# Antibody Fv mutants against a bacterial ACT domain-containing protein

Target, a bacterial ACT domain-containing protein: MEPIREVYVVLENKPGTAGQMFRVLKKKRISVYAVAMFIDFARLVVSDADKAVAALQEHGYQVESRTVLRVQLVNRAGALMEFTQKLGNAGINIDYLYGSLHEKEKKGTIIVEVDQPELAMKLFENDKLVESKQA

Starting Fv, with heavy and light chains each numbered sequentially: VH: QVQLVQSGAEVKKPGASVKVSCKAFGYTFTGYSIHWVRQAPGQGLEWVGWIHPRDGNTNYAQKFQGRVTMTRDTSISTAYMELSRLRSDDTAVYYCARRESHDEPLGIWGQGTMVTVSS VL: DIQMTQSPSSVSASVGDRVTIACRASESIDDDLNWYQQRPGKAPQLLIYAASNLESGVPSRFSGSGSGTDFTLTINSLQPEDFATYYCQQDEDLPYTFGGGTKLEIK

Here is the predicted structure of the unmutated complex.
């Protein structure tokens, strides 16, 4: 798992709002690698977080960024339970988590915000749940 | 009705500073950046910079870096542009402007503020 | 900075004429080119964005074309209210830059 920048964008809950935001990113040639979109905001992992923040501010969005963890999680039954349980047992709080676990892929990418990111990274440093295939 | 209303004309001496205001109406002020564009008499348009009202973040054209300061007061939905160390070639109409929508260019303009710099 | 070169600097035309105004960017700006109309003593008004998209409320006699470095504004069948100054503007990169303007005068 690794630290990565996440972009947070306040959005109106109206038709076309997501398309407007993605057109701004496309105009600035910024690729989107992960997205979580809710009724009044989006969280994005992008090719250039500083450029995305600047572009979105230029276009009038309320936007912020933060450091979150990107995790390559093995894609098997129980892996997400084991991952989250290990964090909880170590006293690490999850503020939020999102991602994609495609049923035919061996690994999925999840984005997680935790209160102790350095401890989380150390906790999983050599763990088979992340960065490797599961037996 | 989305509208930007600017402060009145100003006459200044070289070396002084001027502060132009731009009051926003009819929309959530913190939802859009305010841009400033100037036009010298009989000349074309020149972009000065922008401010995002939520956090006060700014971007200035290099030509104005060190002489321009953009600020805002969100409690009265007003943006400001201050230009210091004025010289005669700063004589211009100064416009504030906002994007028509997030993915369109500047489409909503204030009426302009004439700033005259003369000795 | 991206320089925008507009031509002609002025043009005389009659009501009903077709007028073409050119704009050239010093480097590629894809389709990030906007056209503004400015009447004397008034703020600029957006006509066209992203090279060819007509802003809401702008008459269909206005059209834009081009991509990369070479762009054109066309006004078909001029009307009395079209006699104004026209500016192109790029928003590919900061700082935004404008062409020098084209003054359209009645003949």

All structures here are computed, so every effect on binding is a prediction rather than a measurement.

## 1. Heavy D103G

Think of heavy D103G as a predicted downgrade to binding. In the starting Fv, this CDR-H3 aspartate rests against Q20 and forms a salt bridge with R23, both on a target helix. Glycine has no side chain to do either, and the mutant cannot be placed on the target with confidence. Losing the charge pair without compensation plausibly explains the result. The starting Fv remains the parent.

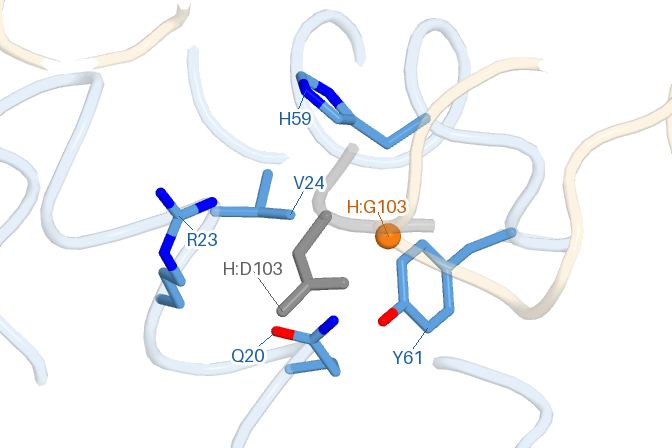
Heavy D103G is shown near target Q20, R23, V24, H59 and Y61, with the old side chain in gray, the new residue in orange and target residues in blue. These views use one predicted model apiece and draw its polar contacts as dashes; the text counts only contacts that most of the models share.

## 2. Heavy H52Y

Against the target, the heavy H52Y form is predicted to perform better than the parent. The CDR-H2 histidine lies against target Q57 and G60 and hydrogen bonds to the backbone of G60 and Y61. Tyrosine keeps the Q57 contact and the bond to Y61, and its larger ring now leans on Y61, which may account for the gain.

Nearby, heavy S33 and H35 pick up contacts with target E58, while light L94 leaves it and heavy R54 loses its hydrogen bond to target Q62. H52Y is carried forward.

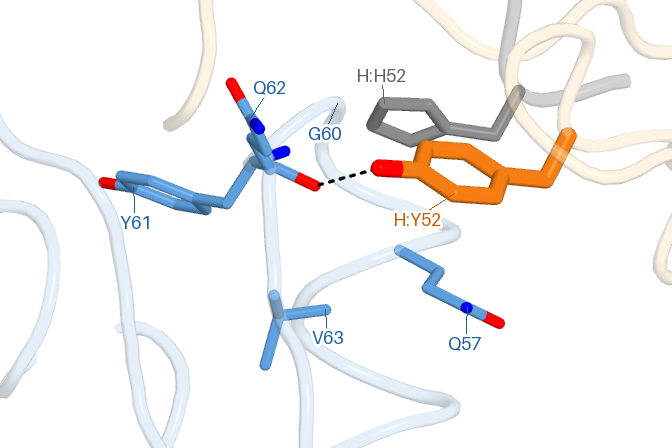
Heavy H52Y is shown with target Q57, G60, Y61, Q62 and V63.

## 3. Heavy G31N and H102Q

The mutant with heavy G31N and H102Q is expected to bind about as tightly as the parent. In CDR-H1, glycine only grazes target G60, and asparagine does little more along G60 to Q62. In CDR-H3, glutamine keeps the histidine's packing against target G60 and Y61, but exchanges hydrogen bonding with H59 for a bond to the G60 backbone.

Among other shifts, light D32 gains a salt bridge with target K27 and heavy R99 loses its hydrogen bond to target H59. Gains and losses appear to cancel, and neither mutation is kept.

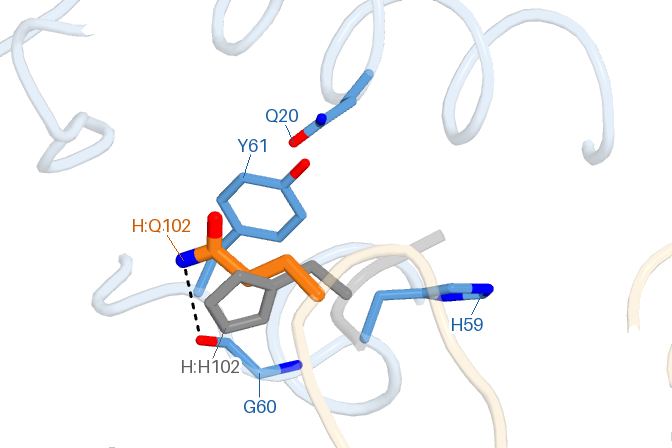
Heavy H102Q is shown with target Q20, H59, G60 and Y61.

## 4. Heavy R99T

Think of heavy R99T as a large downgrade to predicted binding. The CDR-H3 arginine forms a salt bridge with target E58 and both touches and hydrogen bonds to H59, although it sits near the like charge of target K27. The threonine mutant has no reliable modelled placement. A short, branched side chain probably gives up those interactions and supplies nothing in return within this loop. The parent is unchanged.

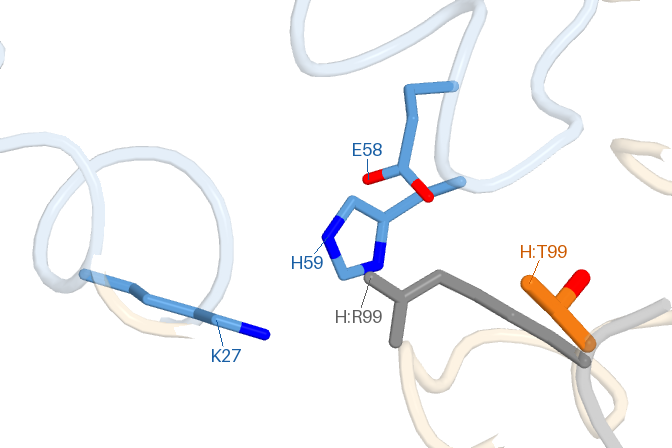
Heavy R99T is overlaid on the parent's pose beside target K27, E58 and H59.

## 5. Heavy S33K and H35Q

Against the target, the form with heavy S33K and H35Q is predicted to perform far worse than the parent. Both CDR-H1 positions face the end of a target helix: the serine hydrogen bonds to the Q57 backbone, the histidine bonds to E58, and both lie against E58. No dependable pose emerges for the mutant. Lysine may be too long for so close an approach, but its effect cannot be separated from that of H35Q. Both are discarded.

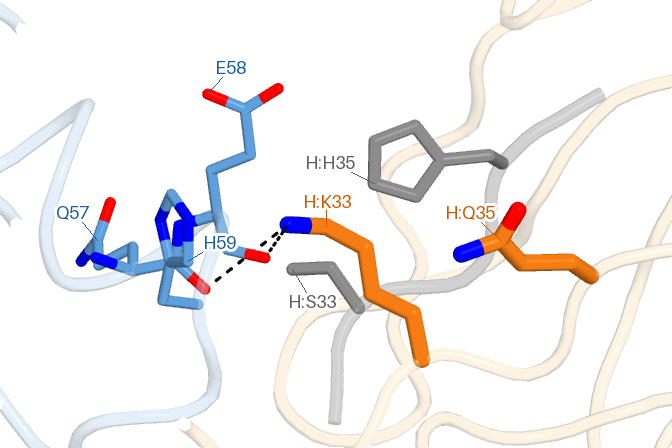
Heavy S33K and H35Q are shown with target Q57, E58 and H59.

## 6. Heavy R99P and D103G

The mutant with heavy R99P and D103G is expected to bind more tightly than the parent. Proline gives up the arginine's salt bridge and hydrogen bond and only brushes target E58, H59 and G60, but it also removes the positive charge beside target K27. Heavy D103, which in this parent merely rests against target Q20, becomes a glycine whose backbone hydrogen bonds to Q20 and to the backbone of target H59. Heavy S33 and H35 now bond to the target backbone at E58, and heavy Y52 does so at V63.

D103G alone was unfavorable in the starting Fv, as was threonine at heavy 99 in this parent, so context seems to matter. A rigid proline and a flexible glycine may together reshape CDR-H3 so that its main chain meets the target. Both are carried forward.

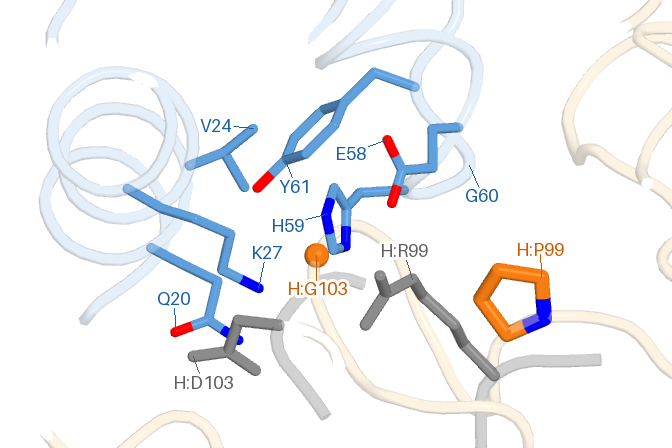
Heavy R99P and D103G are shown with target Q20, V24, K27, E58, H59, G60 and Y61.

## 7. Heavy H102Q

Think of heavy H102Q as a predicted upgrade to binding. The histidine sits against target G60 and Y61 and bonds to the G60 backbone. Glutamine reaches another segment of the target, hydrogen bonding to the backbone of V10 and E12 while nestling against L11, E12 and Y61. Its amide can both donate and accept hydrogen bonds, which suits exposed main chain.

Heavy P99 also settles onto target H59 and G60, although heavy Y52 loses its packing with target Y61 and heavy G103 its bond to target Q20. The same mutation brought no gain alongside G31N in mutant 3, suggesting that it depends on the remodelled CDR-H3. H102Q is carried forward.

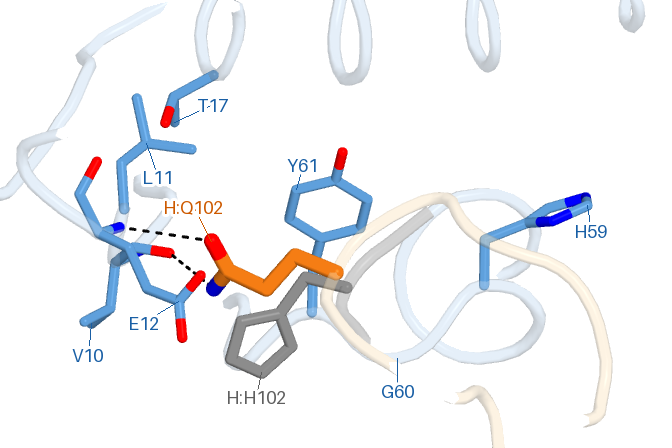
Heavy H102Q is shown with target V10, L11, E12, T17, H59, G60 and Y61.

## 8. Heavy G31N and light E92Y

Against the target, the form with heavy G31N and light E92Y is predicted to perform on a par with the parent. Heavy 31 skims target G60 to Q62 as either glycine or asparagine. In CDR-L3, tyrosine replaces a salt bridge to target R29 with glancing contact along K27 to R29. That bridge therefore seems dispensable, unless G31N masks its loss. Neither mutation is kept.

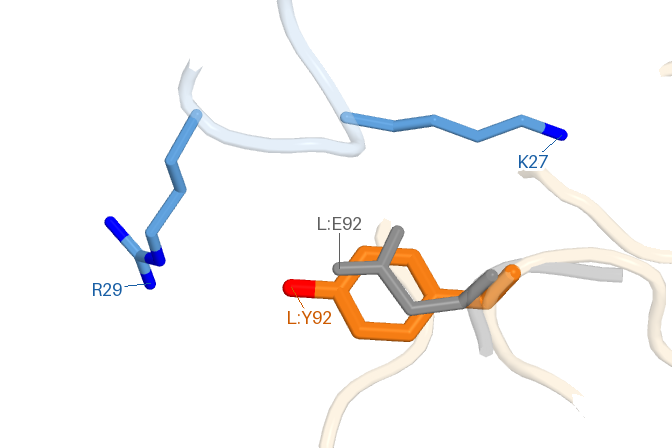
Light E92Y is shown with target K27 and R29.

## 9. Heavy N57Y and Q102F

The mutant with heavy N57Y and Q102F is expected to bind far more loosely than the parent. Aromatic rings replace the CDR-H2 asparagine that bonds to target Q57 and the CDR-H3 glutamine that bonds to the target backbone at V10 and E12. The resulting pose is too uncertain to interpret. A phenylalanine side chain cannot make those bonds and tyrosine may crowd its site, so either could be responsible. The parent stands.

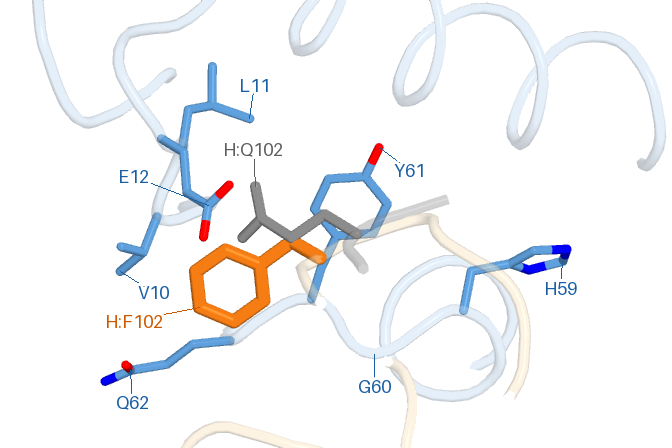
Heavy Q102F is shown with target V10, L11, E12, H59, G60, Y61 and Q62.

## 10. Heavy R54K

Think of heavy R54K as neutral for predicted binding. The CDR-H2 arginine lies along target Q62 and hydrogen bonds to it, whereas lysine forms a salt bridge with target E64. One polar interaction apparently replaces another of similar worth, so a new salt bridge need not mean a better design. The parent keeps arginine.

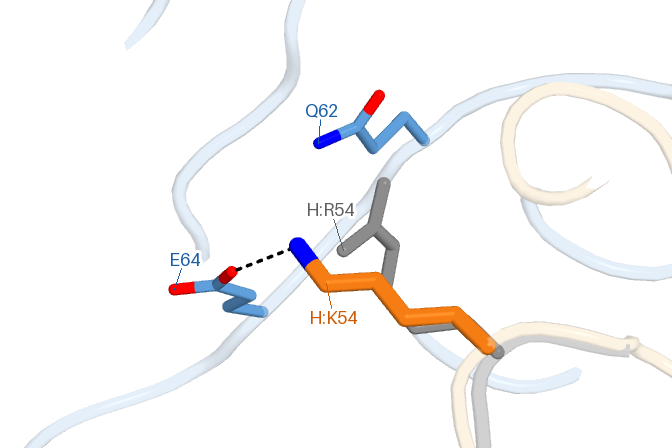
Heavy R54K is shown with target Q62 and E64.

## 11. Heavy N57H and P99H

Against the target, the form with heavy N57H and P99H is predicted to perform worse than the parent. At heavy 57, the hydrogen bond to target Q57 fades to a faint contact. At heavy 99, histidine preserves the packing against target H59 and G60 and adds a bond to the E58 backbone, while heavy Y52 gains contact with target Q62. The lost Q57 bond, the loss of proline's rigidity, or both may outweigh these additions. Neither mutation is kept.

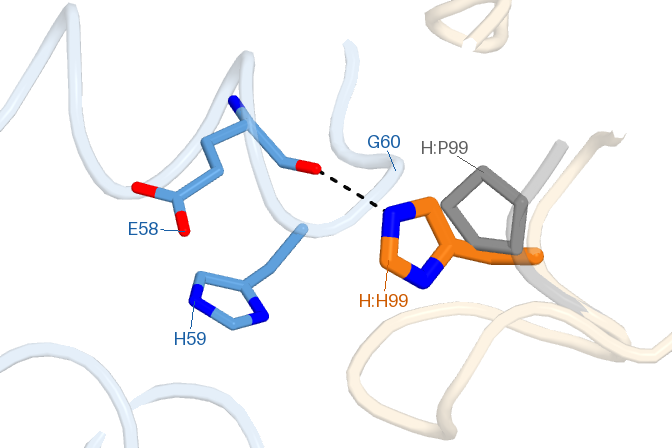
Heavy P99H is shown with target E58, H59 and G60.

## 12. Heavy S33L and Q102N

The mutant with heavy S33L and Q102N is expected to bind much more weakly than the parent. Leucine adds bulk and lacks the hydroxyl of the serine, which bonds to the target backbone at Q57 and E58. Asparagine retains the glutamine's amide but is one carbon shorter, and may fall short of target V10 and E12. With no trustworthy pose for the mutant, both explanations remain inferences. The parent is retained.

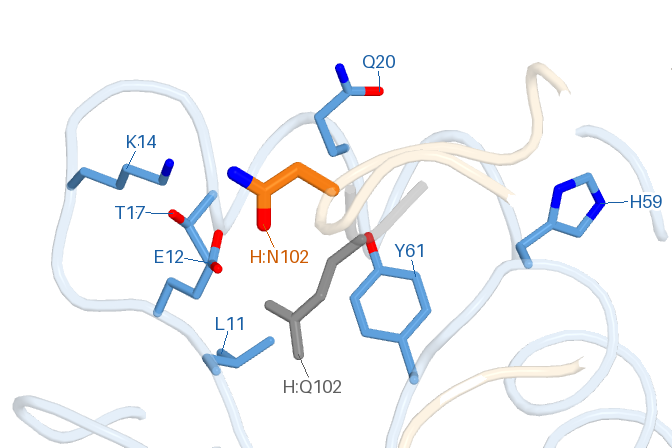
Heavy Q102N is overlaid on the parent's pose beside target L11, E12, K14, T17, Q20, H59 and Y61.

## 13. Heavy G31N and R54G

Think of heavy G31N with R54G as a predicted upgrade to binding. Contact with the target loop residue Q62 passes from CDR-H2 to CDR-H1. Glycine at heavy 54 loses the arginine's hydrogen bond and packing and makes no lasting contact, while asparagine at heavy 31 rests against Q62, which the former glycine only skirted.

G31N gave no net gain in its earlier pairings, so removing the arginine may make room for it, although neither mutation is tested alone. Both are carried forward.

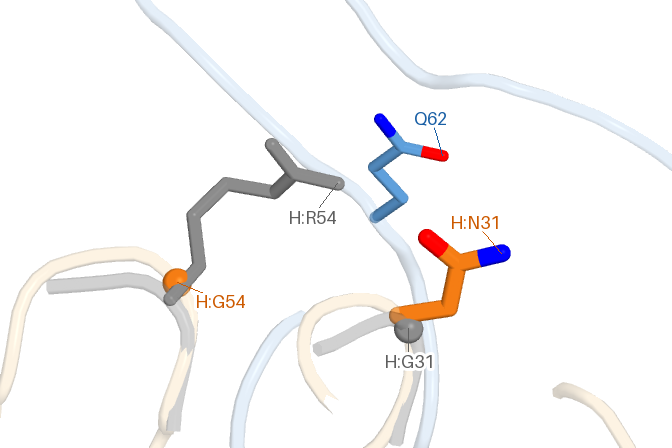
Heavy G31N and R54G are shown with target Q62.

## 14. Heavy Y52M

Against the target, the heavy Y52M form is predicted to perform far worse than the parent. Tyrosine and methionine both press against target Q57, and light D32 even gains packing with target K27, so the contacts do not explain the drop. A flat, rigid ring may support this part of CDR-H2 in a way that a flexible chain cannot. Tyrosine stays.

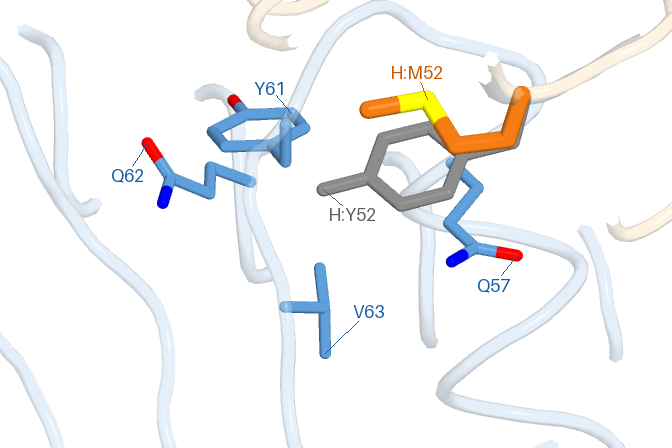
Heavy Y52M is shown with target Q57, Y61, Q62 and V63.

## 15. Heavy Q102L and light L94R

The mutant with heavy Q102L and light L94R is expected to bind far less tightly than the parent. Leucine at heavy 102 touches target E12, G60 and Y61 but forfeits the bonds to the V10 and E12 backbone. In CDR-L3, arginine turns a packing contact with target E58 into a salt bridge.

Light E92 also regains its bridge to target R29, while light D91 loses its backbone hydrogen bond to target K27. Leaving the target backbone without its amide partner is a plausible cause, though the arginine may contribute. Both mutations are dropped.

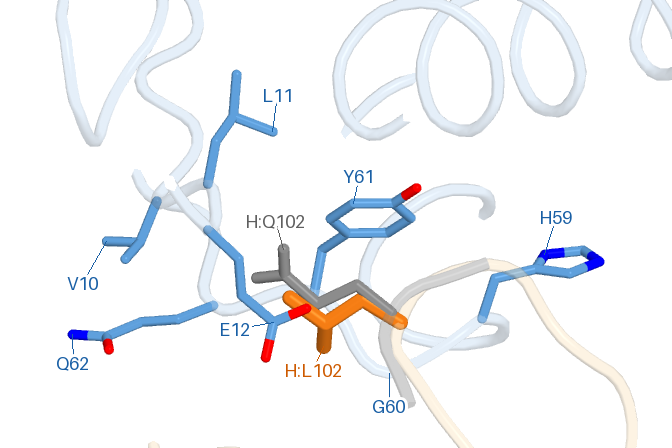
Heavy Q102L is shown with target V10, L11, E12, H59, G60, Y61 and Q62.

## 16. Heavy N31Y and G103F

Think of heavy N31Y with G103F as a large predicted downgrade to binding. In the parent, the asparagine contacts target Q62 and the glycine pairs backbone to backbone with target H59. The mutant finds no well-defined pose. Phenylalanine probably obstructs that close approach, although tyrosine at heavy 31 may share the blame. The parent is unchanged.

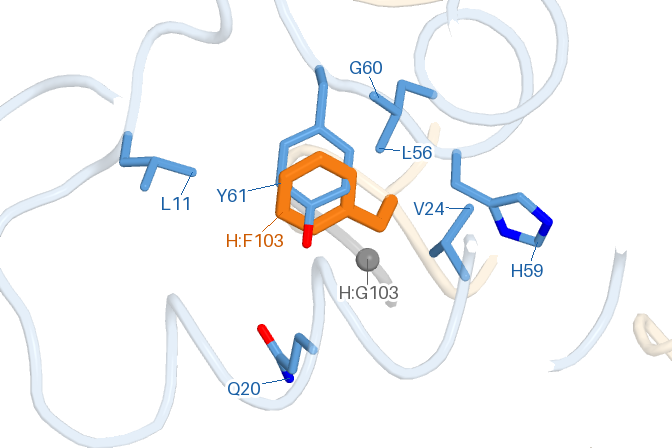
Heavy G103F is overlaid on the parent's pose beside target L11, Q20, V24, L56, H59, G60 and Y61.

## The resulting design and the target's preferences

The best design overall is mutant 13, which is predicted to bind far better than the starting Fv. It carries heavy G31N, H52Y, R54G, R99P, H102Q and D103G, with an unchanged light chain.

Final Fv: VH: QVQLVQSGAEVKKPGASVKVSCKAFGYTFTNYSIHWVRQAPGQGLEWVGWIYPGDGNTNYAQKFQGRVTMTRDTSISTAYMELSRLRSDDTAVYYCARPESQGEPLGIWGQGTMVTVSS VL: DIQMTQSPSSVSASVGDRVTIACRASESIDDDLNWYQQRPGKAPQLLIYAASNLESGVPSRFSGSGSGTDFTLTINSLQPEDFATYYCQQDEDLPYTFGGGTKLEIK

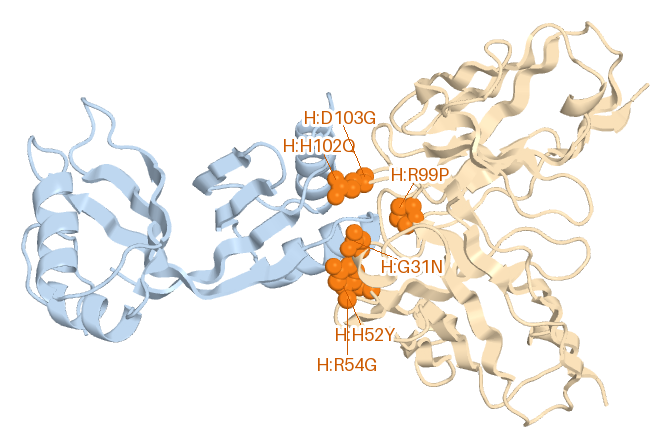
The whole final complex is shown with the target in pale blue, the binder in pale orange and the side chains that differ from the start as orange spheres.

The predictions favor a binder that hydrogen bonds to the target's main chain, both at the helix end from Q57 to H59 and at V10 and E12. Heavy S33 and H35 supply polar partners for the helix end. In CDR-H3, the favored combination is proline at heavy 99, glycine at 103 for a close approach, and glutamine at 102 for an amide with enough reach.

Around target Q57, the models favor aromatic packing from heavy W50 and Y52 and hydrogen bonds from heavy D55 and N57. Near target Q62, they prefer asparagine at heavy 31 paired with glycine at 54. Light L94 and Y96 flank target E58, and light D30, D31, D32 and D91 complement the basic target residues R23, K26 and K27, although no mutant tests these aspartates.

The predictions argue against methionine at heavy 52 and against threonine in place of heavy R99. Less certainly, because the evidence comes from paired mutations, they disfavor bulk at heavy 33 and 103, rings at heavy 57, and shorter or nonpolar replacements for heavy Q102. Added salt bridges bring no predicted gain in these mutants, whereas a close fit to the target backbone appears to be rewarded.